A nanobody against a bacterial plasmid stabilization protein

The site on this plasmid stabilization protein, from Bacteria candidate phyla, posed a problem of mixed chemistry. Its helices presented leucines and a methionine among charged and polar side chains, so a binder had to cover hydrocarbon without stranding groups that need water or a hydrogen-bond partner. Every structure and binding outcome described here was computed, not measured.

Target sequence: MNAIEKFLRTLSTKEREAVLLVMQQILRDFRKIPGVKRLQGKHDVYRVRMGPYRILFTMRSNGKANIFRITRRNEKTYRGL

Starting nanobody: QVQLQESGGGLEQAGDSLRLSCAASGLLTDFGGYGWFRQAPGKEREFVAYISSDGGSTYYTNSVKGRFTISRDNAKNTVYLQMNSLKPEDTAVYYCARQLVSTLYRRVTDYPYWGQGTQVTVSS

In silico complex, binder last:
Amino acid sequence: MNAIEKFLRTLSTKEREAVLLVMQQILRDFRKIPGVKRLQGKHDVYRVRMGPYRILFTMRSNGKANIFRITRRNEKTYRGL
Amino acid sequence: QVQLQESGGGLEQAGDSLRLSCAASGLLTDFGGYGWFRQAPGKEREFVAYISSDGGSTYYTNSVKGRFTISRDNAKNTVYLQMNSLKPEDTAVYYCARQLVSTLYRRVTDYPYWGQGTQVTVSS
Repeated sequence: MNAIEKFLRTLSTKEREAVLLVMQQILRDFRKIPGVKRLQGKHDVYRVRMGPYRILFTMRSNGKANIFRITRRNEKTYRGL
Repeated sequence: QVQLQESGGGLEQAGDSLRLSCAASGLLTDFGGYGWFRQAPGKEREFVAYISSDGGSTYYTNSVKGRFTISRDNAKNTVYLQMNSLKPEDTAVYYCARQLVSTLYRRVTDYPYWGQGTQVTVSS
């Protein structure tokens, strides 16, 4: 079980569904999501805020998103970036 | 990484039956809904059938109602499309598609994940 799945399974059902909906929107077309922020100094790393959570993804050369991290606000969201 | 692999396509005669399978792997395969789409040569990919995450809701395009049945087996992470009373107009590449959470289901853009497709050919 990867880290994203472990994290998602710790959430309440309602909160998990809300996070999954935002993840699905990112995967469909992140360019249509208001509030997407490109992180300075990082090649194609983007962030979406969702309540207390931060969802990080990269944009691949084919234009598709790759979600690689979900963290809580004020944790080490940007570690290793 | 979510992956989808269709199987079960082939050459059939009109009136025959065929069952397609879609094996899912990766993140939370028991969440979200699944759809079947098809694409005939020269046409756009079109909705065929949808099943919700808990299997409680199924929806079909009008041309397949009463002939096709979508089902899922969450223990096997597999979705099926049972196709009965096949017609030549059912000839297409059939694609499995997956959501992470059940939402709208009729459009290609409602699904972030897709399989590679399996060919179904129905002759008269």

Numbering is sequential along each chain, without antibody conventions. In CDR1, the binder's L27 and L28 lay against target E5, D30 formed a salt bridge with target R9, and F31 rested on target R16. In CDR3, L100 and V101 covered the area around target L20, while P112 and Y113 met target L27. This design served as the current lead, to be mutated and used for comparison until displaced.

The first candidate, V101P with P112Y in CDR3, underperformed in silico. No reliable pose emerged. V101 had covered target L20 and L21 and hydrogen-bonded to target Q24 through its backbone. Proline may have distorted that segment, or tyrosine may have been too bulky at 112.

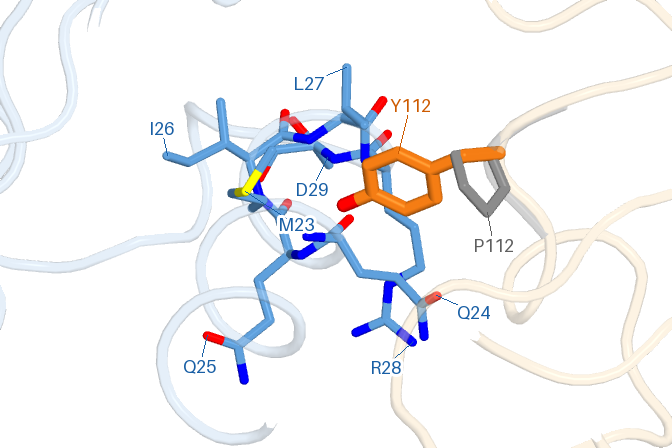
P112Y overlaid on the earlier pose near target Q24, L27 and R28, with the old side chain gray, the new one orange and target residues blue. Each close-up shows one of several predicted models, with close polar atoms joined by dashes; the discussion ignores those that don't recur across predictions.

With Q99G, T103S and P112N, all in CDR3, predicted binding was reduced. Q99 and T103 had only grazed the target, whereas P112 had sat against target Q24 and L27. Glycine and the loss of proline could both loosen the loop, but the pose was too uncertain to tell.

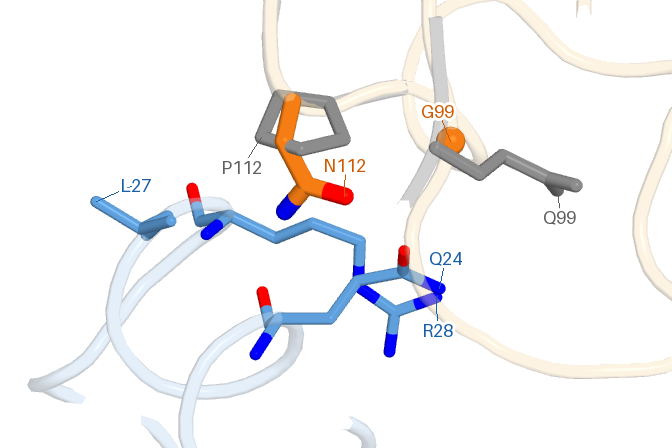
P112N and Q99G overlaid on the earlier pose near target Q24, L27 and R28.

D30E in CDR1 with Y113F in CDR3 outperformed the start in silico and became the current lead. The longer acid lost the salt bridge to target R9 and only brushed target R16. F113 stayed on target L27, a leucine that might prefer a ring without a hydroxyl, though neither mutation was tested alone.

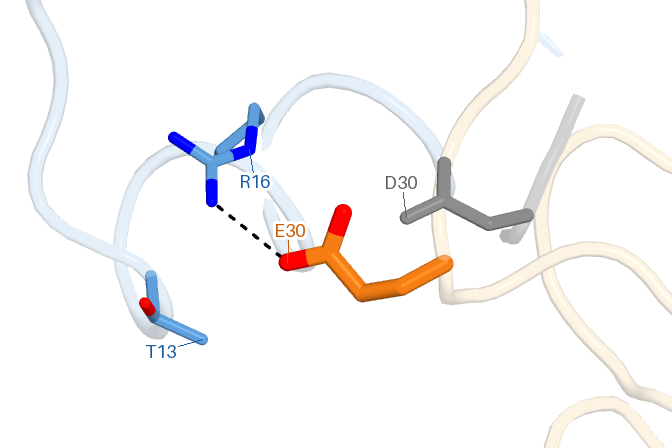
D30E near target T13 and R16, with the old binder overlaid on the new pose.

Combining T29R and E30G in CDR1 with V101T was predicted to be highly damaging. T29 and E30 had made only glancing contacts, and V101 had covered target L20 and L21. No dependable pose remained, although CDR1 had plausibly become too positive for a surface bearing arginines.

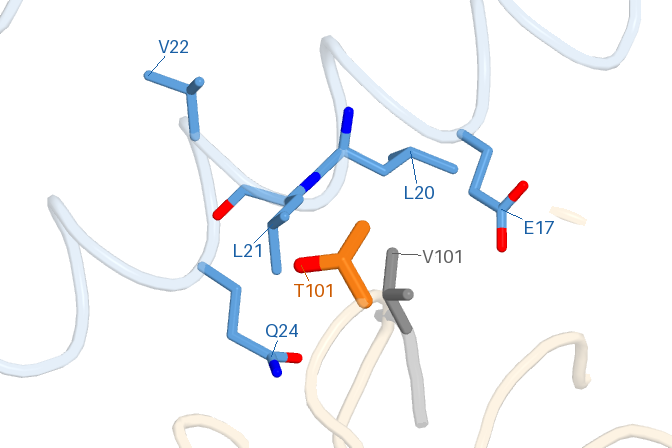
V101T overlaid on the earlier pose near target L20, L21 and Q24.

A candidate bearing L100V, T103V and R107P in CDR3 was predicted to bind much worse. It could not be placed with confidence. Removing R107 eliminated a like charge near target R28, but valine could not reproduce the hydrogen bond from T103 to target Q24 and offered less reach than L100 toward target M23.

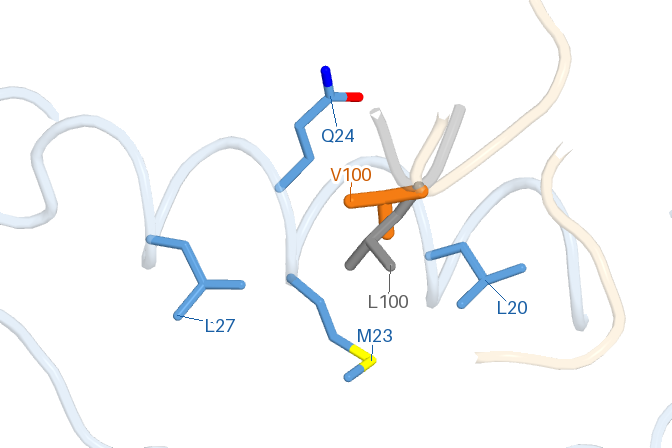
L100V beside target L20, M23, Q24 and L27.

F31Y alone sharply reduced predicted binding. The phenylalanine had lain on target R16 and L20, and the tyrosine variant had no convincing pose. The added hydroxyl may have been hard to accommodate in this version of CDR1.

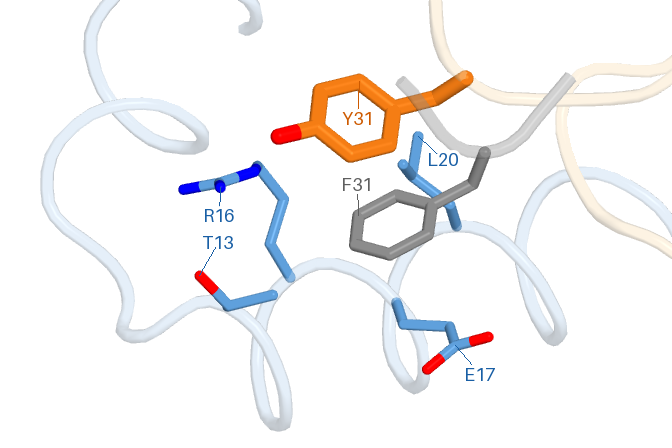
F31Y overlaid on the earlier pose near target R16, E17 and L20.

Predicted binding improved with L28I, Q99R and V101T, which were carried forward together. L28 had lacked a steady contact in the current lead, but I28 settled on target L8 and M23, a plausible hydrophobic gain. R99 still only skimmed target Q24. T101 kept target L20 and L21, although hydrogen bonds to target Q24 from its backbone and from T103 disappeared. The binder's Q1 and L27 also found new contacts, so no single mutation could be credited.

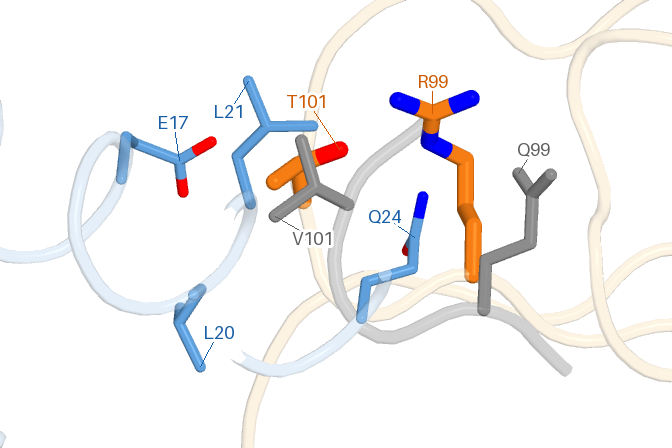
V101T and Q99R with target E17, L20, L21 and Q24.

The next candidate, L27K and T29P in CDR1 with S102E in CDR3, underperformed badly in silico. Its pose was unresolved. The binder's L27 had touched the nonpolar target residues I4 and I67, unlikely partners for lysine, and T29 had barely reached the target. S102 had hydrogen-bonded to target E17, which a glutamate would be expected to repel.

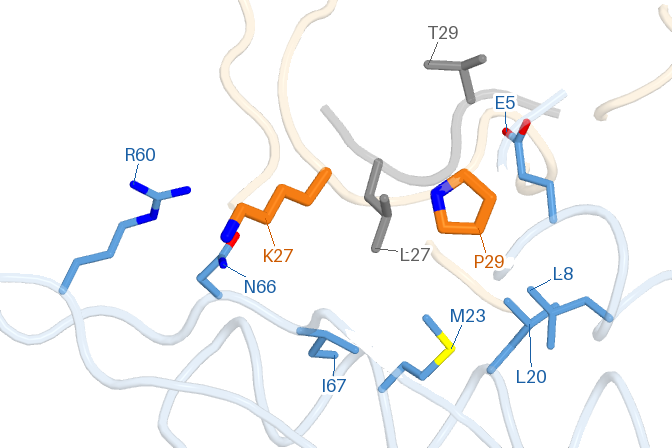
L27K and T29P overlaid on the earlier pose near target E5, L8 and I67.

For L27A, E30I and L100R, predicted binding fell steeply. Alanine shortened the side chain facing target I4 and I67, isoleucine removed an acid that now paired with target R9, and arginine brought charge where L100 had covered target L20 and M23. Without a trustworthy pose, these possible costs could not be separated.

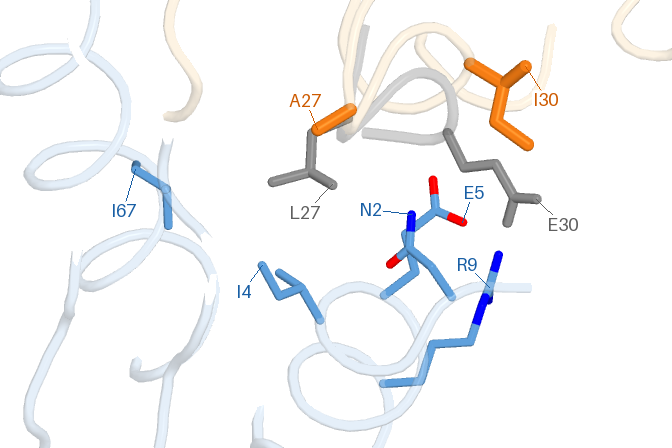
L27A and E30I overlaid on the earlier pose near target I4, E5, R9 and I67.

I28Y, S52R and F113Y together were predicted to be very damaging. Y28 kept target M23 but traded target L8 for I4 and E5, suggesting that a ring sat differently from a branched chain. Y113 retained target L27 but lost Q24, and the binder's Q1 shed contacts. Position 52, in CDR2, had no steady contact before or after.

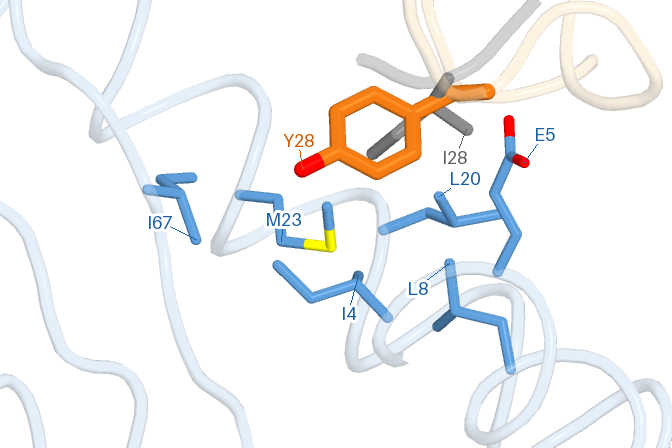
I28Y among target I4, E5, L8 and M23.

P112V by itself was predicted to bind worse. Valine kept proline's contacts with target Q24 and R28 and added target L27, yet the binder's I28 left target L8 and F113 left target Q24. Proline may have mattered for holding the loop's shape.

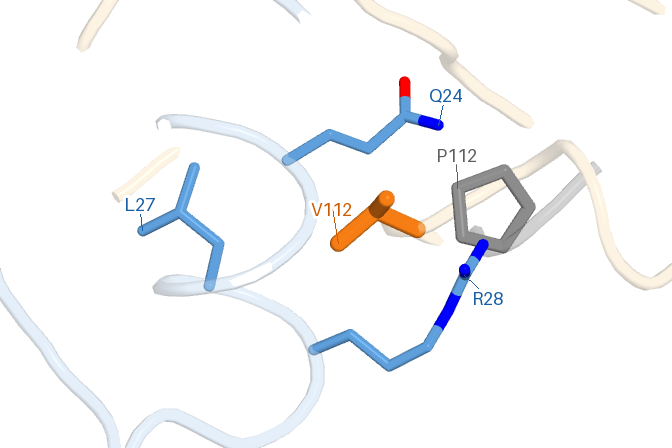
P112V beside target Q24, L27 and R28.

T101R also underperformed in silico. Arginine preserved the contacts with target L20 and L21 and added a salt bridge to target E17, so the contacts did not explain the loss. An exposed ion pair often fails to repay the cost of ordering and desolvating a long side chain.

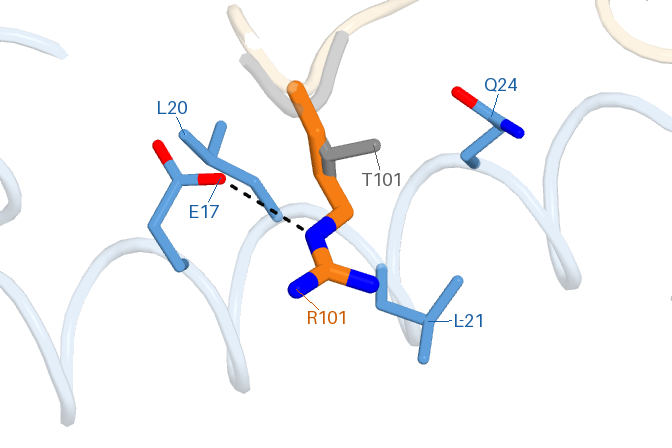
T101R with target E17, L20, L21 and Q24.

A candidate combining I28Y, E30S and F113Y was predicted to bind far worse. Again Y28 left target L8 and Y113 left target Q24, while S30 replaced the salt bridge to target R9 with a hydrogen bond. The recurring tyrosine pair was the likeliest cause, though neither member was isolated.

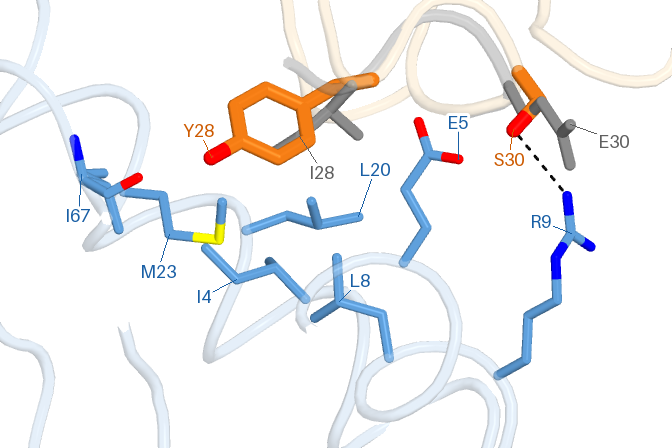
I28Y and E30S near target I4, E5, L8, R9 and M23.

Predicted binding was greatly reduced by F31T. The phenylalanine ring had spanned target L8, R9, R16 and L20, and no credible pose survived its removal. Threonine was probably too small to cover the leucines and the arginines' hydrocarbon stems.

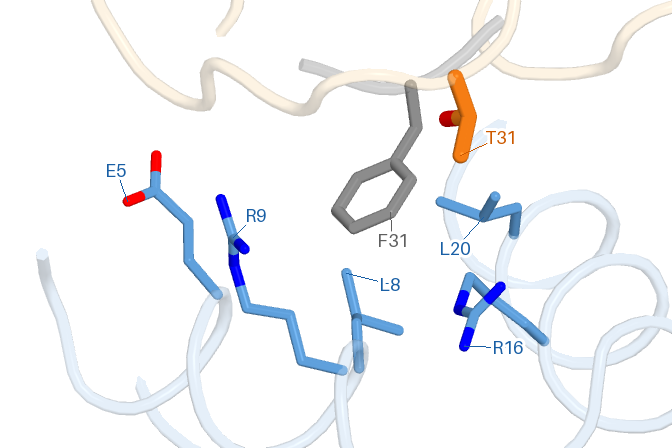
F31T with target L8, R9, R16 and L20.

T29I, in CDR1, was predicted to be advantageous and gave the new current lead. Threonine had grazed target E5, whereas isoleucine also lightly touched target N2, L8, L20 and M23. A nonpolar side chain may have suited this largely hydrophobic neighborhood, although no contact was firm. The binder's framework residue Q1 meanwhile shifted to target N62, K64 and A65.

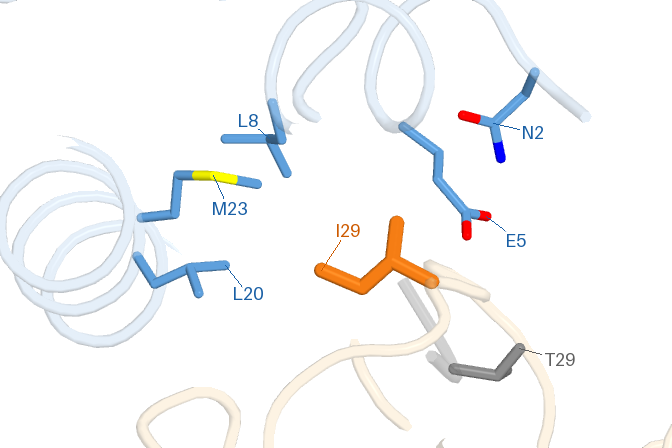
T29I near target N2, E5, L8, L20 and M23.

F31Y, tried on this background, left predicted binding essentially unchanged and was not adopted. Tyrosine held target L8, R16 and L20 but lost R9. Given the earlier result, tolerance of the hydroxyl apparently depended on the rest of the binder.

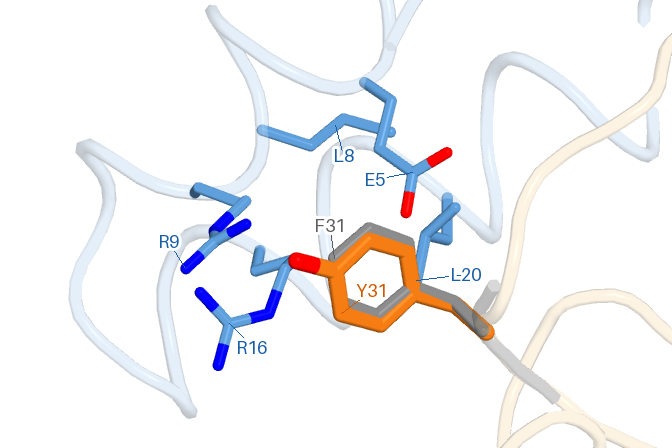
F31Y with target L8, R9, R16 and L20.

L100F was predicted to be tolerated, with no clear gain, so leucine stayed. The ring kept target L20 and Q24, including the backbone hydrogen bond, and exchanged target M23 for L27. One hydrophobic contact seemingly substituted for another.

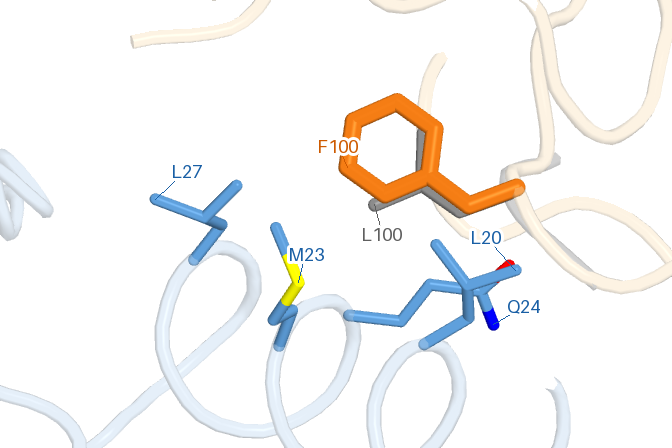
L100F beside target L20, M23, Q24 and L27.

T109E with P112V, both in CDR3, underperformed in silico. Position 109, previously without a steady contact, gained a backbone hydrogen bond to target R28 but no salt bridge. V112 again added target L27, and the loss was consistent with that mutation's earlier result alone.

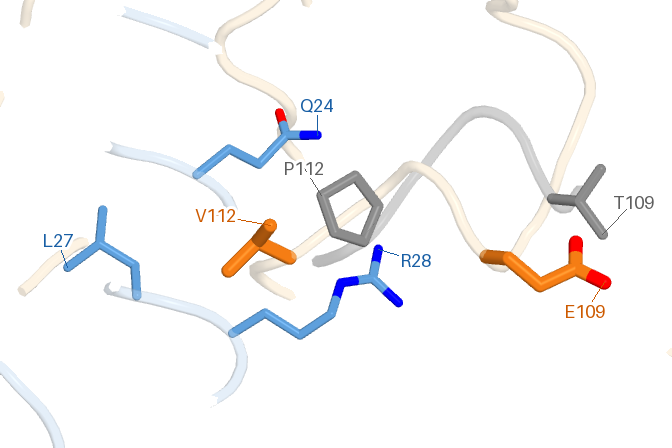
P112V and T109E near target Q24, L27 and R28.

With T101L, predicted binding was reduced. Leucine touched the same target L20 and L21 as threonine, while the binder's E30 moved near the like charge of target E5 and Q1 lost its hydrogen bond to target N62. Together with the arginine result, this suggested that longer side chains fitted poorly at 101.

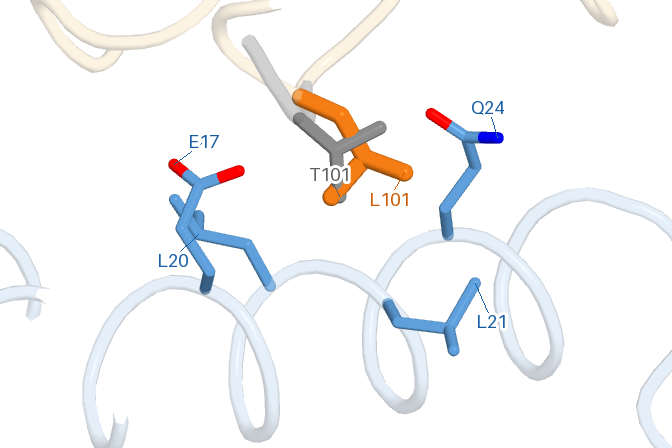
T101L with target E17, L20, L21 and Q24.

The best design overall was the T29I candidate, which carried L28I, T29I, D30E, Q99R, V101T and Y113F. It was predicted to bind far better than the start, with moderate confidence in the modelled interface.

Final nanobody: QVQLQESGGGLEQAGDSLRLSCAASGLIIEFGGYGWFRQAPGKEREFVAYISSDGGSTYYTNSVKGRFTISRDNAKNTVYLQMNSLKPEDTAVYYCARRLTSTLYRRVTDYPFWGQGTQVTVSS

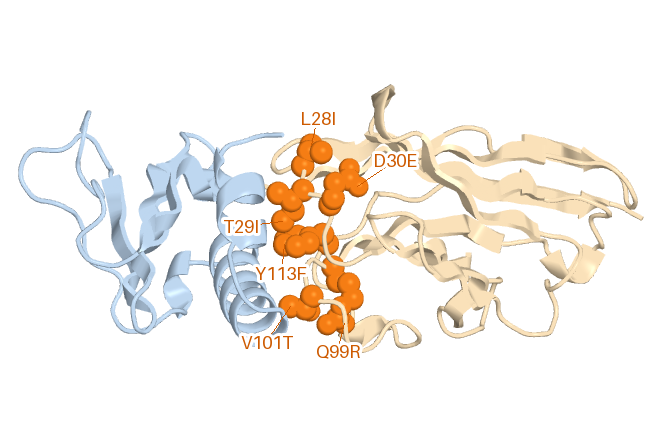
The final complex, with the target pale blue, the binder pale orange and side chains that differ from the start as orange spheres.

The predictions favored nonpolar coverage of the target's helices by CDR1 and CDR3. In CDR1, that meant an aromatic ring at 31, most dependably phenylalanine, over target L8, R9, R16 and L20, together with isoleucine at 29. Isoleucine at 28 and glutamate at 30 made backbone hydrogen bonds to target N2 and E5, though their individual value was untested. In CDR3, they favored leucine or phenylalanine at 100 against target L20 and Q24, compact threonine at 101 on target L20 and L21, and proline at 112 with phenylalanine at 113 around target Q24, L27 and R28. The binder's S102 and Q1 supplied hydrogen bonds to target E17 and N62, respectively.

The predictions disfavored threonine at 31, long side chains at 101, replacement of P112, and paired tyrosines at 28 and 113. Less certainly, since these came in combinations, they argued against shrinking or charging the binder's L27 and L100 or placing an acid at 102. An added salt bridge or extra contact did not by itself improve predicted binding.